Interviewer: The target is a DUF3301 domain-containing protein from Gammaproteobacteria: MNDPASSVIPALLLLGAVGLWWHASTQALDRARQVARNFCHRQRWQLLDQTVSIQSTYARRGGYGLELVRRYRFDFCPDGSSRMPGGVLMRGGRPLRIWADGPDGKVVEELT

The starting binder is an antibody Fv, its heavy (HC) and light (LC) chains each numbered sequentially: VH: EVQLQESGPSLVKPSQTLSLTCSVTGVSITESFLNWIRKFPGNKFEYMGYIDEDGDTDYNPSLKSRISFTRDTSKNQFYLKLNSVTTEDTATYYCAIDQGTIWGAGTTVTVSS VL: DVVMTQSPVSLPVSLGDQASISCRSSQSLVGSNGKNNLHWFLQKPGQSPKLLIYKASNRESGVPDRFSGSGSGTDFTFKISRVEAEDLGVYFCFQTLYTPFTFGGGTKLEIK

This is the structural model for those sequences.
């Protein structure tokens, strides 16, 4: 009935865009996990690696126009029995800030 | 060029609420980590807290019961309220971006009868 | 809170002399990336604070090379190799790892 090629090209472009988004999101998550791991190591805290997850994504104006800002959450264990929260802010692929509710108070570190 | 300017009353009576405004130009406050810092007579600085890019706040525990920060993204302004002031709150108040990269000019507030 | 101890309180110098200011913290300021979260500011009378040295040893853009910083962990030193008249004012150390962020008591650099 209808030409299947006229539907296939838009579908392939959509699949390609989804794939690029997935790849970028995975790379950003890996960087956020590395940043959280280094942060926790310096404090002698144990990062709970499986807890690193996206909390929010939004666009904002950057130098070239729109730039994605991603906020991640994570949990860590400071003493082998407690579980406390933290977060990482990423702009594009660059880590900007990391924070954690530590046992002796909140820690906030600029990473740029 | 990014600039910050503080404004508000220069004299406040004890027990009143101090309200200050930080006007930001050259960058959106939704893209900025914004701080309030005050300097007491005698060259003693005190960090008061921040509001982050998402609007989340953190306050110095010594002030937590009396302080609040808000913002108006349409005016690109960031606000401080400090309740129940005393003469010990007499200081020069600064807003700053990031962790002190750019500071406002400061506004001096005197608390006296 | 992290206590920042700065000495001396007052530093009288002659023009052309070397000046040295010490800052000690009650906790290590080494961050997750191995950098020290200790900064040095100058405030001249009637002016906004001006960042001179960030992350213990890095000169901010536009700061003359006669200014330098050194140290790590809990002990930090700020130096001016040859004091000029424009360098007079009050110098502060400032830590940005643990909230609330805290400042040294200041060192007033003045002419003998």
């Amino acid at each position: 009935m209808n030409d299947p090629a006229s539907s296939v090209i838009p579908a392939l472009l959509l699949l390609g865009a989804v794939g690029l988004w997935w790849h970028a999101s995975t790379q950003a998550l890996d960087r956020a996990r590395q940043v959280a791991r280094n942060f926790c190591h310096r404090q002698r805290w144990q990062l709970l690696d499986q807890t690193v997850s996206i909390q929010s994504t939004y666009a904002r104006r950057g130098g070239y126009g729109l730039e994605l800002v991603r906020r991640y959450r994570f949990d860590f264990c400071p003493d082998g029995s407690s579980r406390m929260p933290g977060g990482v802010l990423m702009r594009g692929g660059r880590p900007l800030r990391i924070w954690a509710d530590g046992p002796d108070g909140k820690v906030v570190e600029e990473l740029t | 060029e990014v600039q910050l300017q503080e404004s508000g009353p220069s004299l406040v009576k004890p027990s009143q609420t101090l309200s200050l405004t930080c006007s930001v130009t050259g960058v959106s406050i939704t893209e900025s980590f914004l701080n309030w810092i005050r300097k007491f007579p005698g060259n003693k600085f005190e960090y008061m807290g921040y509001i982050d890019e998402d609007g989340d706040t953190d306050y110095n525990p010594s002030l937590k019961s009396r302080i609040s920060f808000t913002r108006d993204t349409s005016k690109n302004q960031f606000y401080l309220k400090l309740n129940s002031v005393t003469t010990e709150d007499t200081a020069t108040y600064y807003c700053a971006i990031d962790q002190g990269t750019i500071w406002g000019a400061g506004t001096t507030v005197t608390v006296s009868s | 809170d992290v206590v920042m101890t700065q000495s001396p309180v007052s530093l009288p110098v002659s023009l052309g002399d070397q000046a040295s200011i010490s800052c000690r913290s009650s906790q290590s300021l080494v961050g997750s990336n191995g950098k020290n979260n200790l900064h040095w500011f100058l405030q001249k009378p009637g002016q906004s604070p001006k960042l001179l040295i960030y992350k213990a040893s890095n000169r901010e853009s536009g700061v003359p090379d006669r200014f330098s910083g050194s140290g790590s962990g809990t002990d930090f030193t700020f130096k001016i190799s040859r004091v000029e008249a424009e360098d007079l004012g009050v110098y502060f150390c400032f830590q940005t790892l643990y909230t609330p962020f805290t400042f040294g008591g200041g060192t007033k650099l003045e002419i003998k």

Designer: All structures and binding effects here are computed, not measured.

Interviewer: Tell me whether HC F33W+Q99L affects binding.

Designer: It seems to: predicted binding weakens. HC Trp33 still lies against target Arg97 and reaches target Val108, which HC Tyr50 stops touching. HC Leu99 only grazes target Glu110, where glutamine packs. Either edit could be responsible, and the starting design remains the template, our best so far.

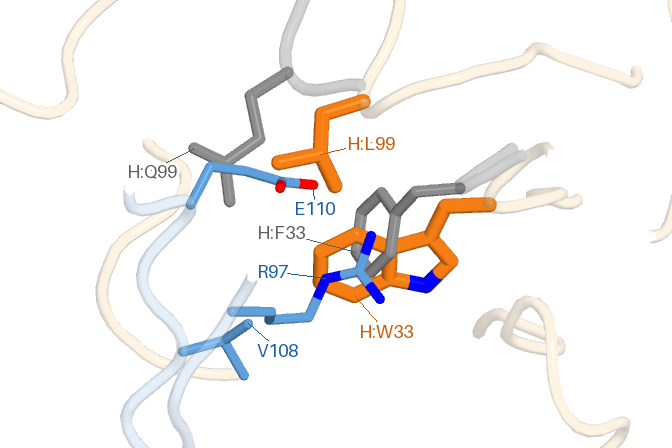
HC F33W+Q99L near target Arg97, Val108 and Glu110, with old side chains gray, new ones orange and target residues blue. Only one of the repeated predictions is pictured each time, with dashes for its possible hydrogen bonds; the description keeps to bonds found in a majority of the models.

Interviewer: True or false: with HC S32T, the binder no longer binds as well as the template.

Designer: False; it is predicted to bind about as well. Serine only brushes target Arg60 and threonine finds no lasting partner, so little seems at stake. Serine stays.

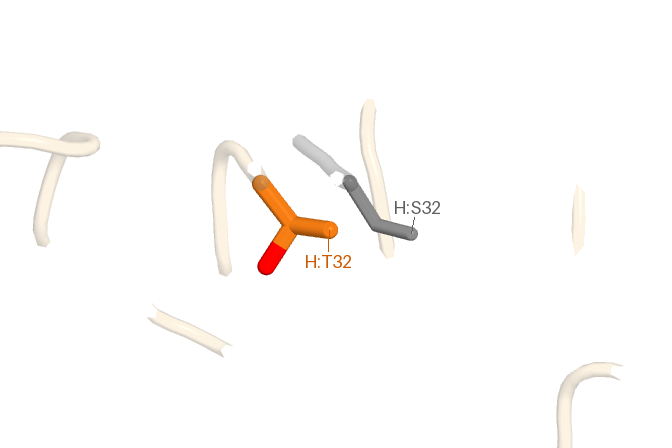
HC S32T, with no target residue close enough to draw.

Interviewer: Is binding gained or reduced with HC D54F?

Designer: Gained, by a large predicted margin. In CDR-H2, aspartate hydrogen-bonds to target Tyr58 and forms a salt bridge with Arg71. Phenylalanine instead rests against both and against target Leu89. HC Glu31 gains a salt bridge to target Arg60, while HC Asp52 loses its own to Arg71. Covering that partly nonpolar patch may be what helps in this background. This becomes the template.

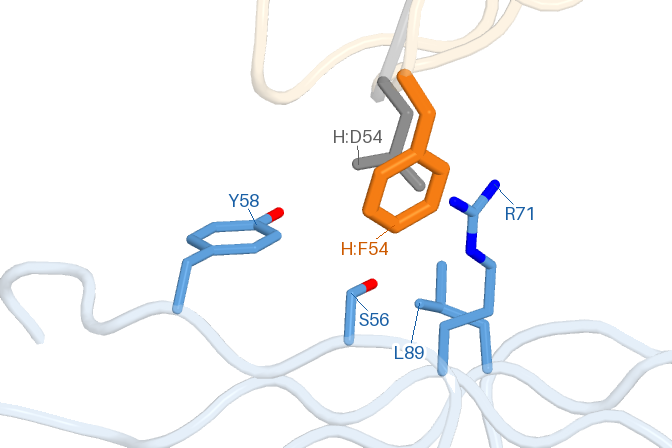
HC D54F among target Tyr58, Arg71 and Leu89.

Interviewer: Will LC V30L+T99M let the binder engage the target more strongly?

Designer: Yes, more strongly, as modelled. LC Leu30 keeps valine's contact with target Arg42 and adds a hydrogen bond to it through its own backbone. LC Met99 retains the backbone pairing with target Lys106 and lies against that residue, giving up threonine's extra hydrogen bond and its contact with target Val108. Neither edit can be credited alone; both enter the template.

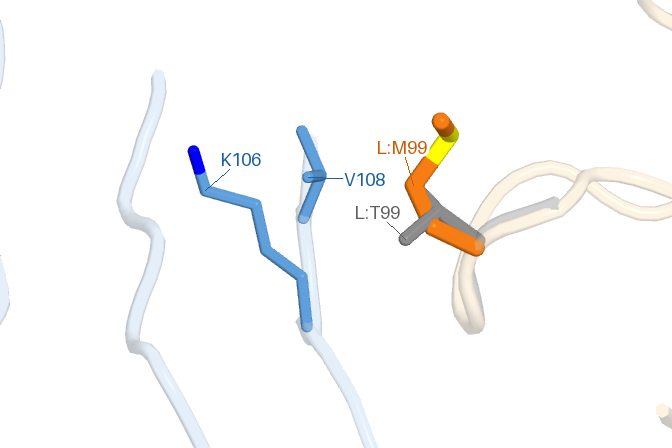
LC T99M beside target Lys106 and Val108.

Interviewer: True or false: HC Y50N+F54Y makes it a weaker binder.

Designer: True, it is computed to be weaker. HC Tyr50 hydrogen-bonds to target Lys106 and touches Val108; the shorter asparagine holds neither. HC Tyr54 keeps the ring's contacts and adds a hydrogen bond to the backbone of target Val69. Losing HC Tyr50 looks the likelier cause, though this step doesn't isolate it. Neither edit is kept.

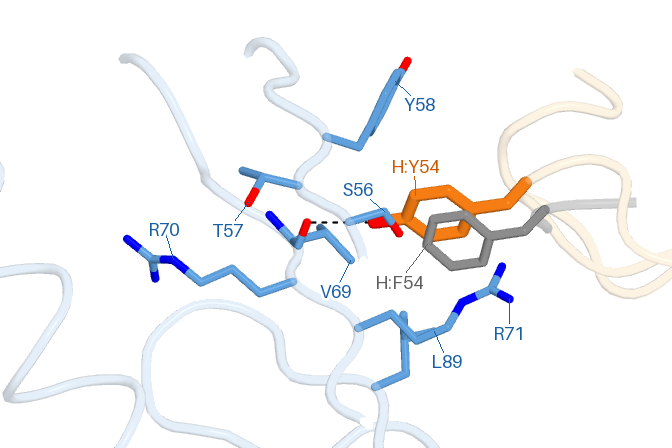
HC F54Y among target Tyr58, Val69, Arg71 and Leu89.

Interviewer: Tell me whether HC E31D affects binding.

Designer: It doesn't appear to in the prediction. The shorter acid preserves the salt bridge to target Arg60 and also nestles against it, so either length seems to serve. The template keeps glutamate.

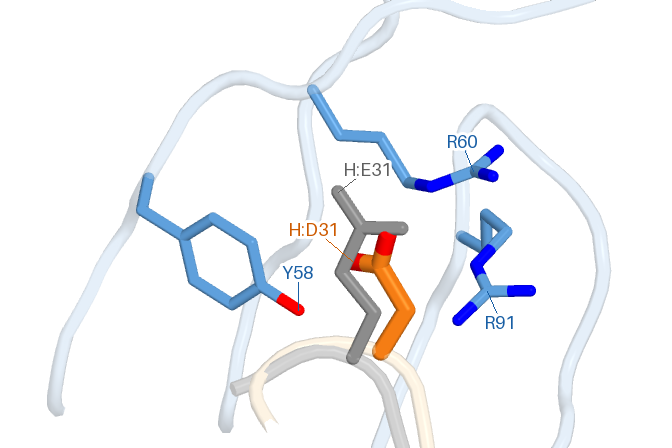
HC E31D near target Tyr58, Arg60 and Arg91.

Interviewer: True or false: with HC Q99R + LC L97P, binding falls short of the template's.

Designer: False; predicted binding is about equal. HC Arg99 trades glutamine's contacts with target Glu110 for a hydrogen bond to the backbone of target Thr112. LC Pro97 loses leucine's packing against target Val107 and Glu109 but keeps the backbone bond to Val108, which may matter more. The template is unchanged.

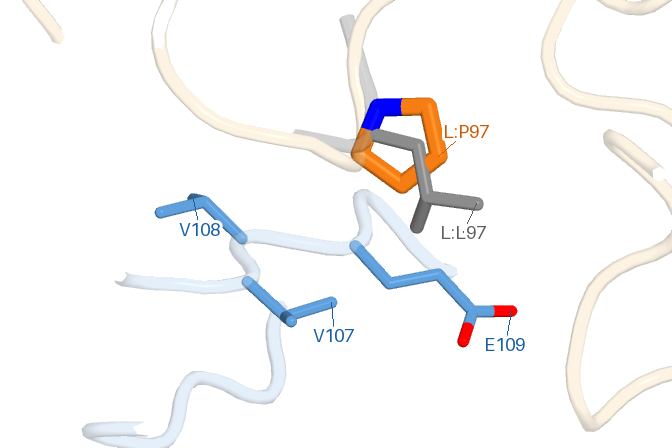
LC L97P alongside target Val107, Val108 and Glu109.

Interviewer: Is binding gained or reduced with HC Q99R + LC K55R?

Designer: Reduced, by prediction. HC Arg99 now forms a salt bridge with target Glu110, but sits near the like charge of target Arg97. At LC position 55, the hydrogen bond to the target's backbone moves from Glu110 to Thr112, and LC Asn33 loses its bond to target Leu111. Repulsion or the rearranged bonds could explain it. Both edits are dropped.

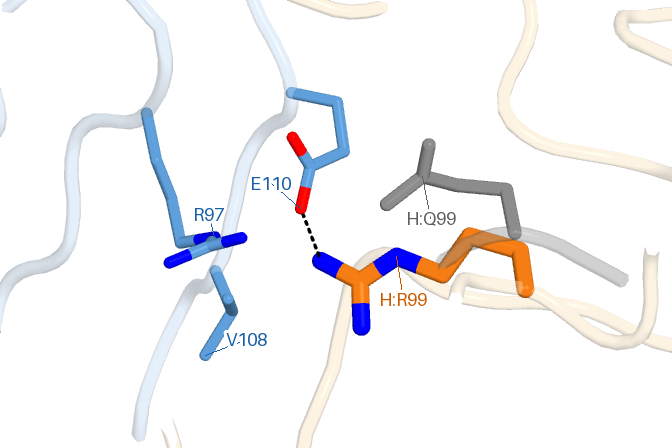
HC Q99R near target Arg97, Val108 and Glu110.

Interviewer: Will HC E31D + LC N33T let the binder engage more strongly?

Designer: No, about as strongly, as computed. HC Asp31 again pairs with target Arg60, and its backbone bonds to target Arg91. LC Thr33 loses asparagine's hydrogen bond and close contact with target Leu111. These changes may cancel, or each may be minor. Neither is carried forward.

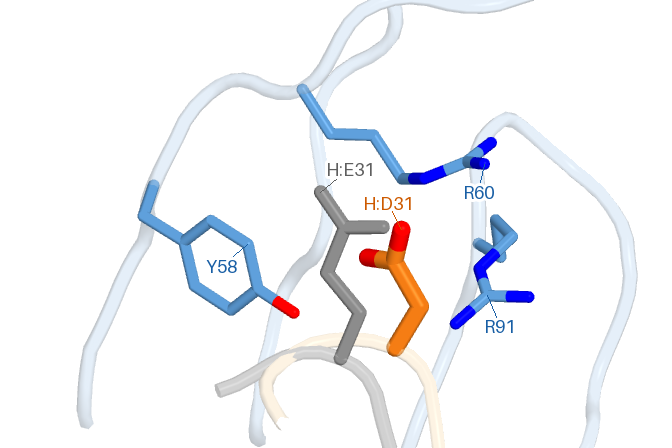
HC E31D with target Tyr58, Arg60 and Arg91.

Interviewer: True or false: LC Y98F makes it a weaker binder.

Designer: False; its predicted binding barely shifts. Either ring leans on target Val107, suggesting the hydroxyl adds little. Tyrosine stays.

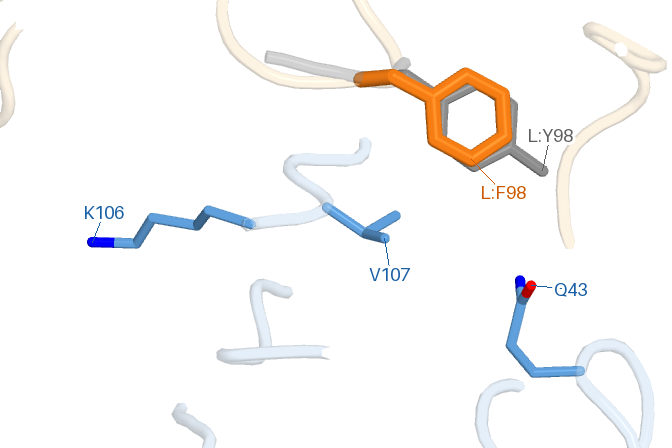
LC Y98F near target Gln43, Lys106 and Val107.

Interviewer: Tell me whether LC G31D+T96M affects binding.

Designer: It seems to: modelled binding weakens. LC Asp31 loses glycine's backbone hydrogen bond to target Arg42 and puts a negative charge beside target Glu109. LC position 96 hardly reaches target Val108 with either residue. That points to the aspartate, although methionine's bulk could also disturb CDR-L3. The template stands.

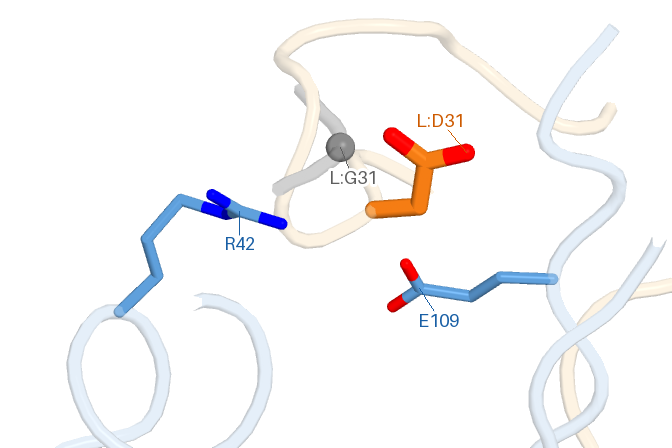
LC G31D near target Arg42 and Glu109.

Interviewer: True or false: with HC E53R, the binder no longer binds as well as the template.

Designer: True, it is predicted to bind far less well. Glutamate forms a salt bridge with target Arg97, whereas arginine pairs with target Glu110 and the binder shifts position. HC Tyr50 loses its bond to target Lys106, and HC Phe54 leaves target Tyr58. Reversing this charge probably unsettles the wider interface, and glutamate stays.

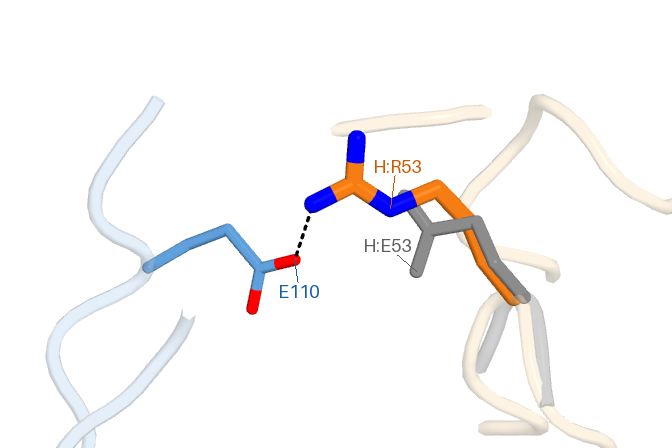
HC E53R near target Glu110, with the old binder overlaid on the new pose.

Interviewer: Is binding gained or reduced with HC F54D?

Designer: Neither; it's essentially unchanged in the prediction. The ring's contact with target Leu89 goes, but aspartate recovers the hydrogen bond to target Tyr58 and the salt bridge to Arg71, which HC Asp52 also rejoins. Both chemistries apparently suit this template, and the contacts don't explain why the earlier gap was so large. Phenylalanine stays.

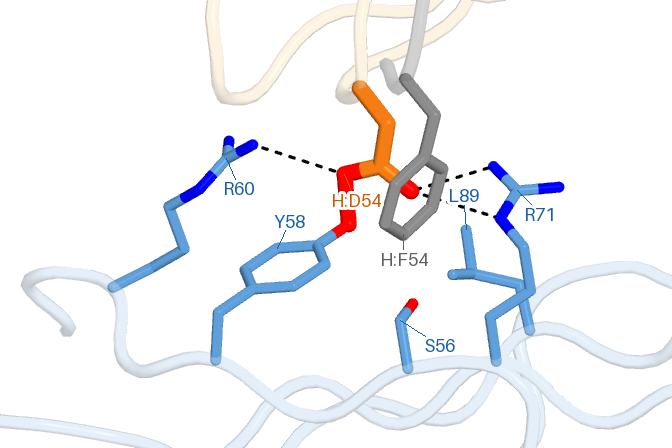
HC F54D among target Tyr58, Arg60, Arg71 and Leu89.

Interviewer: Will LC L30Q let the binder engage more strongly?

Designer: No, it is expected to engage about as strongly. Glutamine keeps leucine's packing and backbone bond with target Arg42 and adds a side-chain hydrogen bond. That may gain little because it replaces bonds to water. The template keeps leucine.

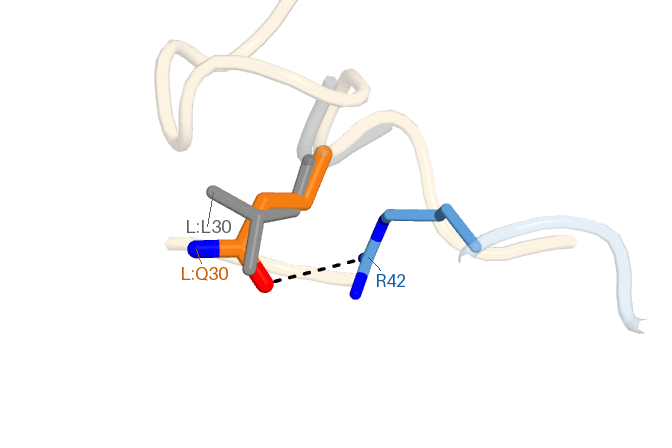
LC L30Q beside target Arg42.

Interviewer: True or false: LC S32A makes it a weaker binder.

Designer: True, it becomes weaker as modelled. Alanine still touches target Phe39, keeps its backbone bond to Glu109 and even adds contacts with target Arg42. It lacks serine's hydroxyl bond to Glu109, which is the likely cost. Serine stays.

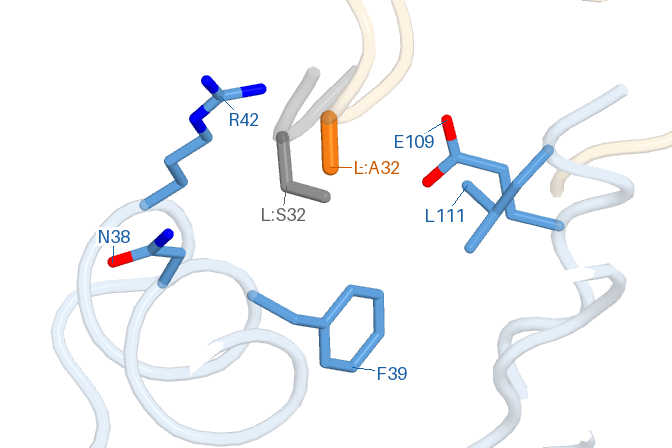
LC S32A among target Phe39, Arg42 and Glu109.

Interviewer: Tell me whether HC Y50N + LC L97D affects binding.

Designer: It seems to: predicted binding weakens sharply. HC Asn50 again loses target Lys106 and Val108. LC Asp97 keeps the backbone bond to Val108 but loses packing against target Val107 and Glu109. Proline loses that packing too without an evident penalty, so an acid near Glu109 may add to the cost of removing tyrosine. Neither edit is isolated, and neither is kept.

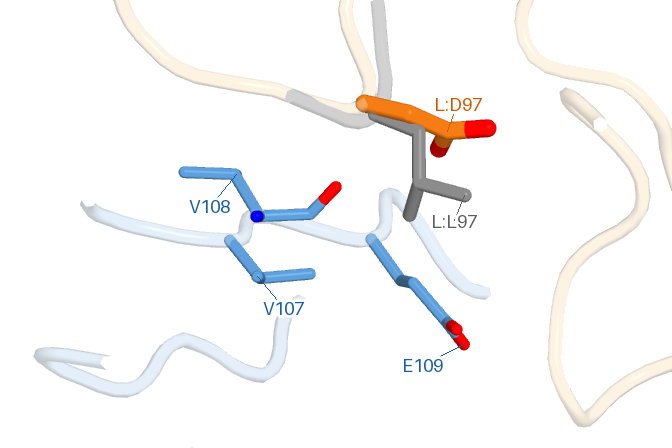
LC L97D alongside target Val107, Val108 and Glu109.

Interviewer: Which design is best overall?

Designer: The one carrying HC D54F + LC V30L+T99M, with a confidently modelled interface and far better predicted binding than the start: VH: EVQLQESGPSLVKPSQTLSLTCSVTGVSITESFLNWIRKFPGNKFEYMGYIDEFGDTDYNPSLKSRISFTRDTSKNQFYLKLNSVTTEDTATYYCAIDQGTIWGAGTTVTVSS VL: DVVMTQSPVSLPVSLGDQASISCRSSQSLLGSNGKNNLHWFLQKPGQSPKLLIYKASNRESGVPDRFSGSGSGTDFTFKISRVEAEDLGVYFCFQTLYMPFTFGGGTKLEIK

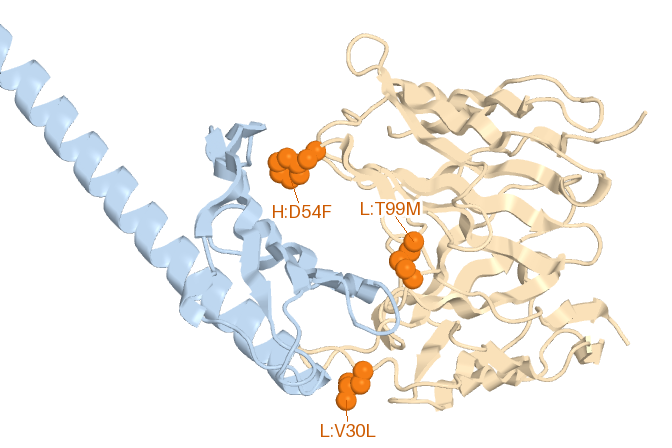
The final complex, target pale blue and binder pale orange, with side chains that differ from the start as orange spheres.

Interviewer: What does this target want from a binder?

Designer: The predictions favor a grip along the target strand from Lys106 to Glu110. LC positions 97 and 99 supply backbone pairing, HC Tyr50 a hydrogen-bonding ring, and LC Ser32 a small hydroxyl group for target Glu109. LC Leu30 and Met99 help as a pair, with glutamine also serving at position 30 against target Arg42.

They also favor acids facing the target's arginines: HC Glu53 at Arg97, HC Asp56 at Arg71, though that one is never varied, and either acid at HC position 31 for Arg60. HC Phe54 suits the patch of target Tyr58, Arg71 and Leu89, although aspartate matches it in the final background. LC position 98 accepts tyrosine or phenylalanine.

They argue against arginine at HC position 53 and against removing the hydroxyl of LC Ser32. Less certainly, since the evidence comes from paired edits, they disfavor shrinking HC Tyr50 and placing acids near target Glu109 at LC positions 31 or 97.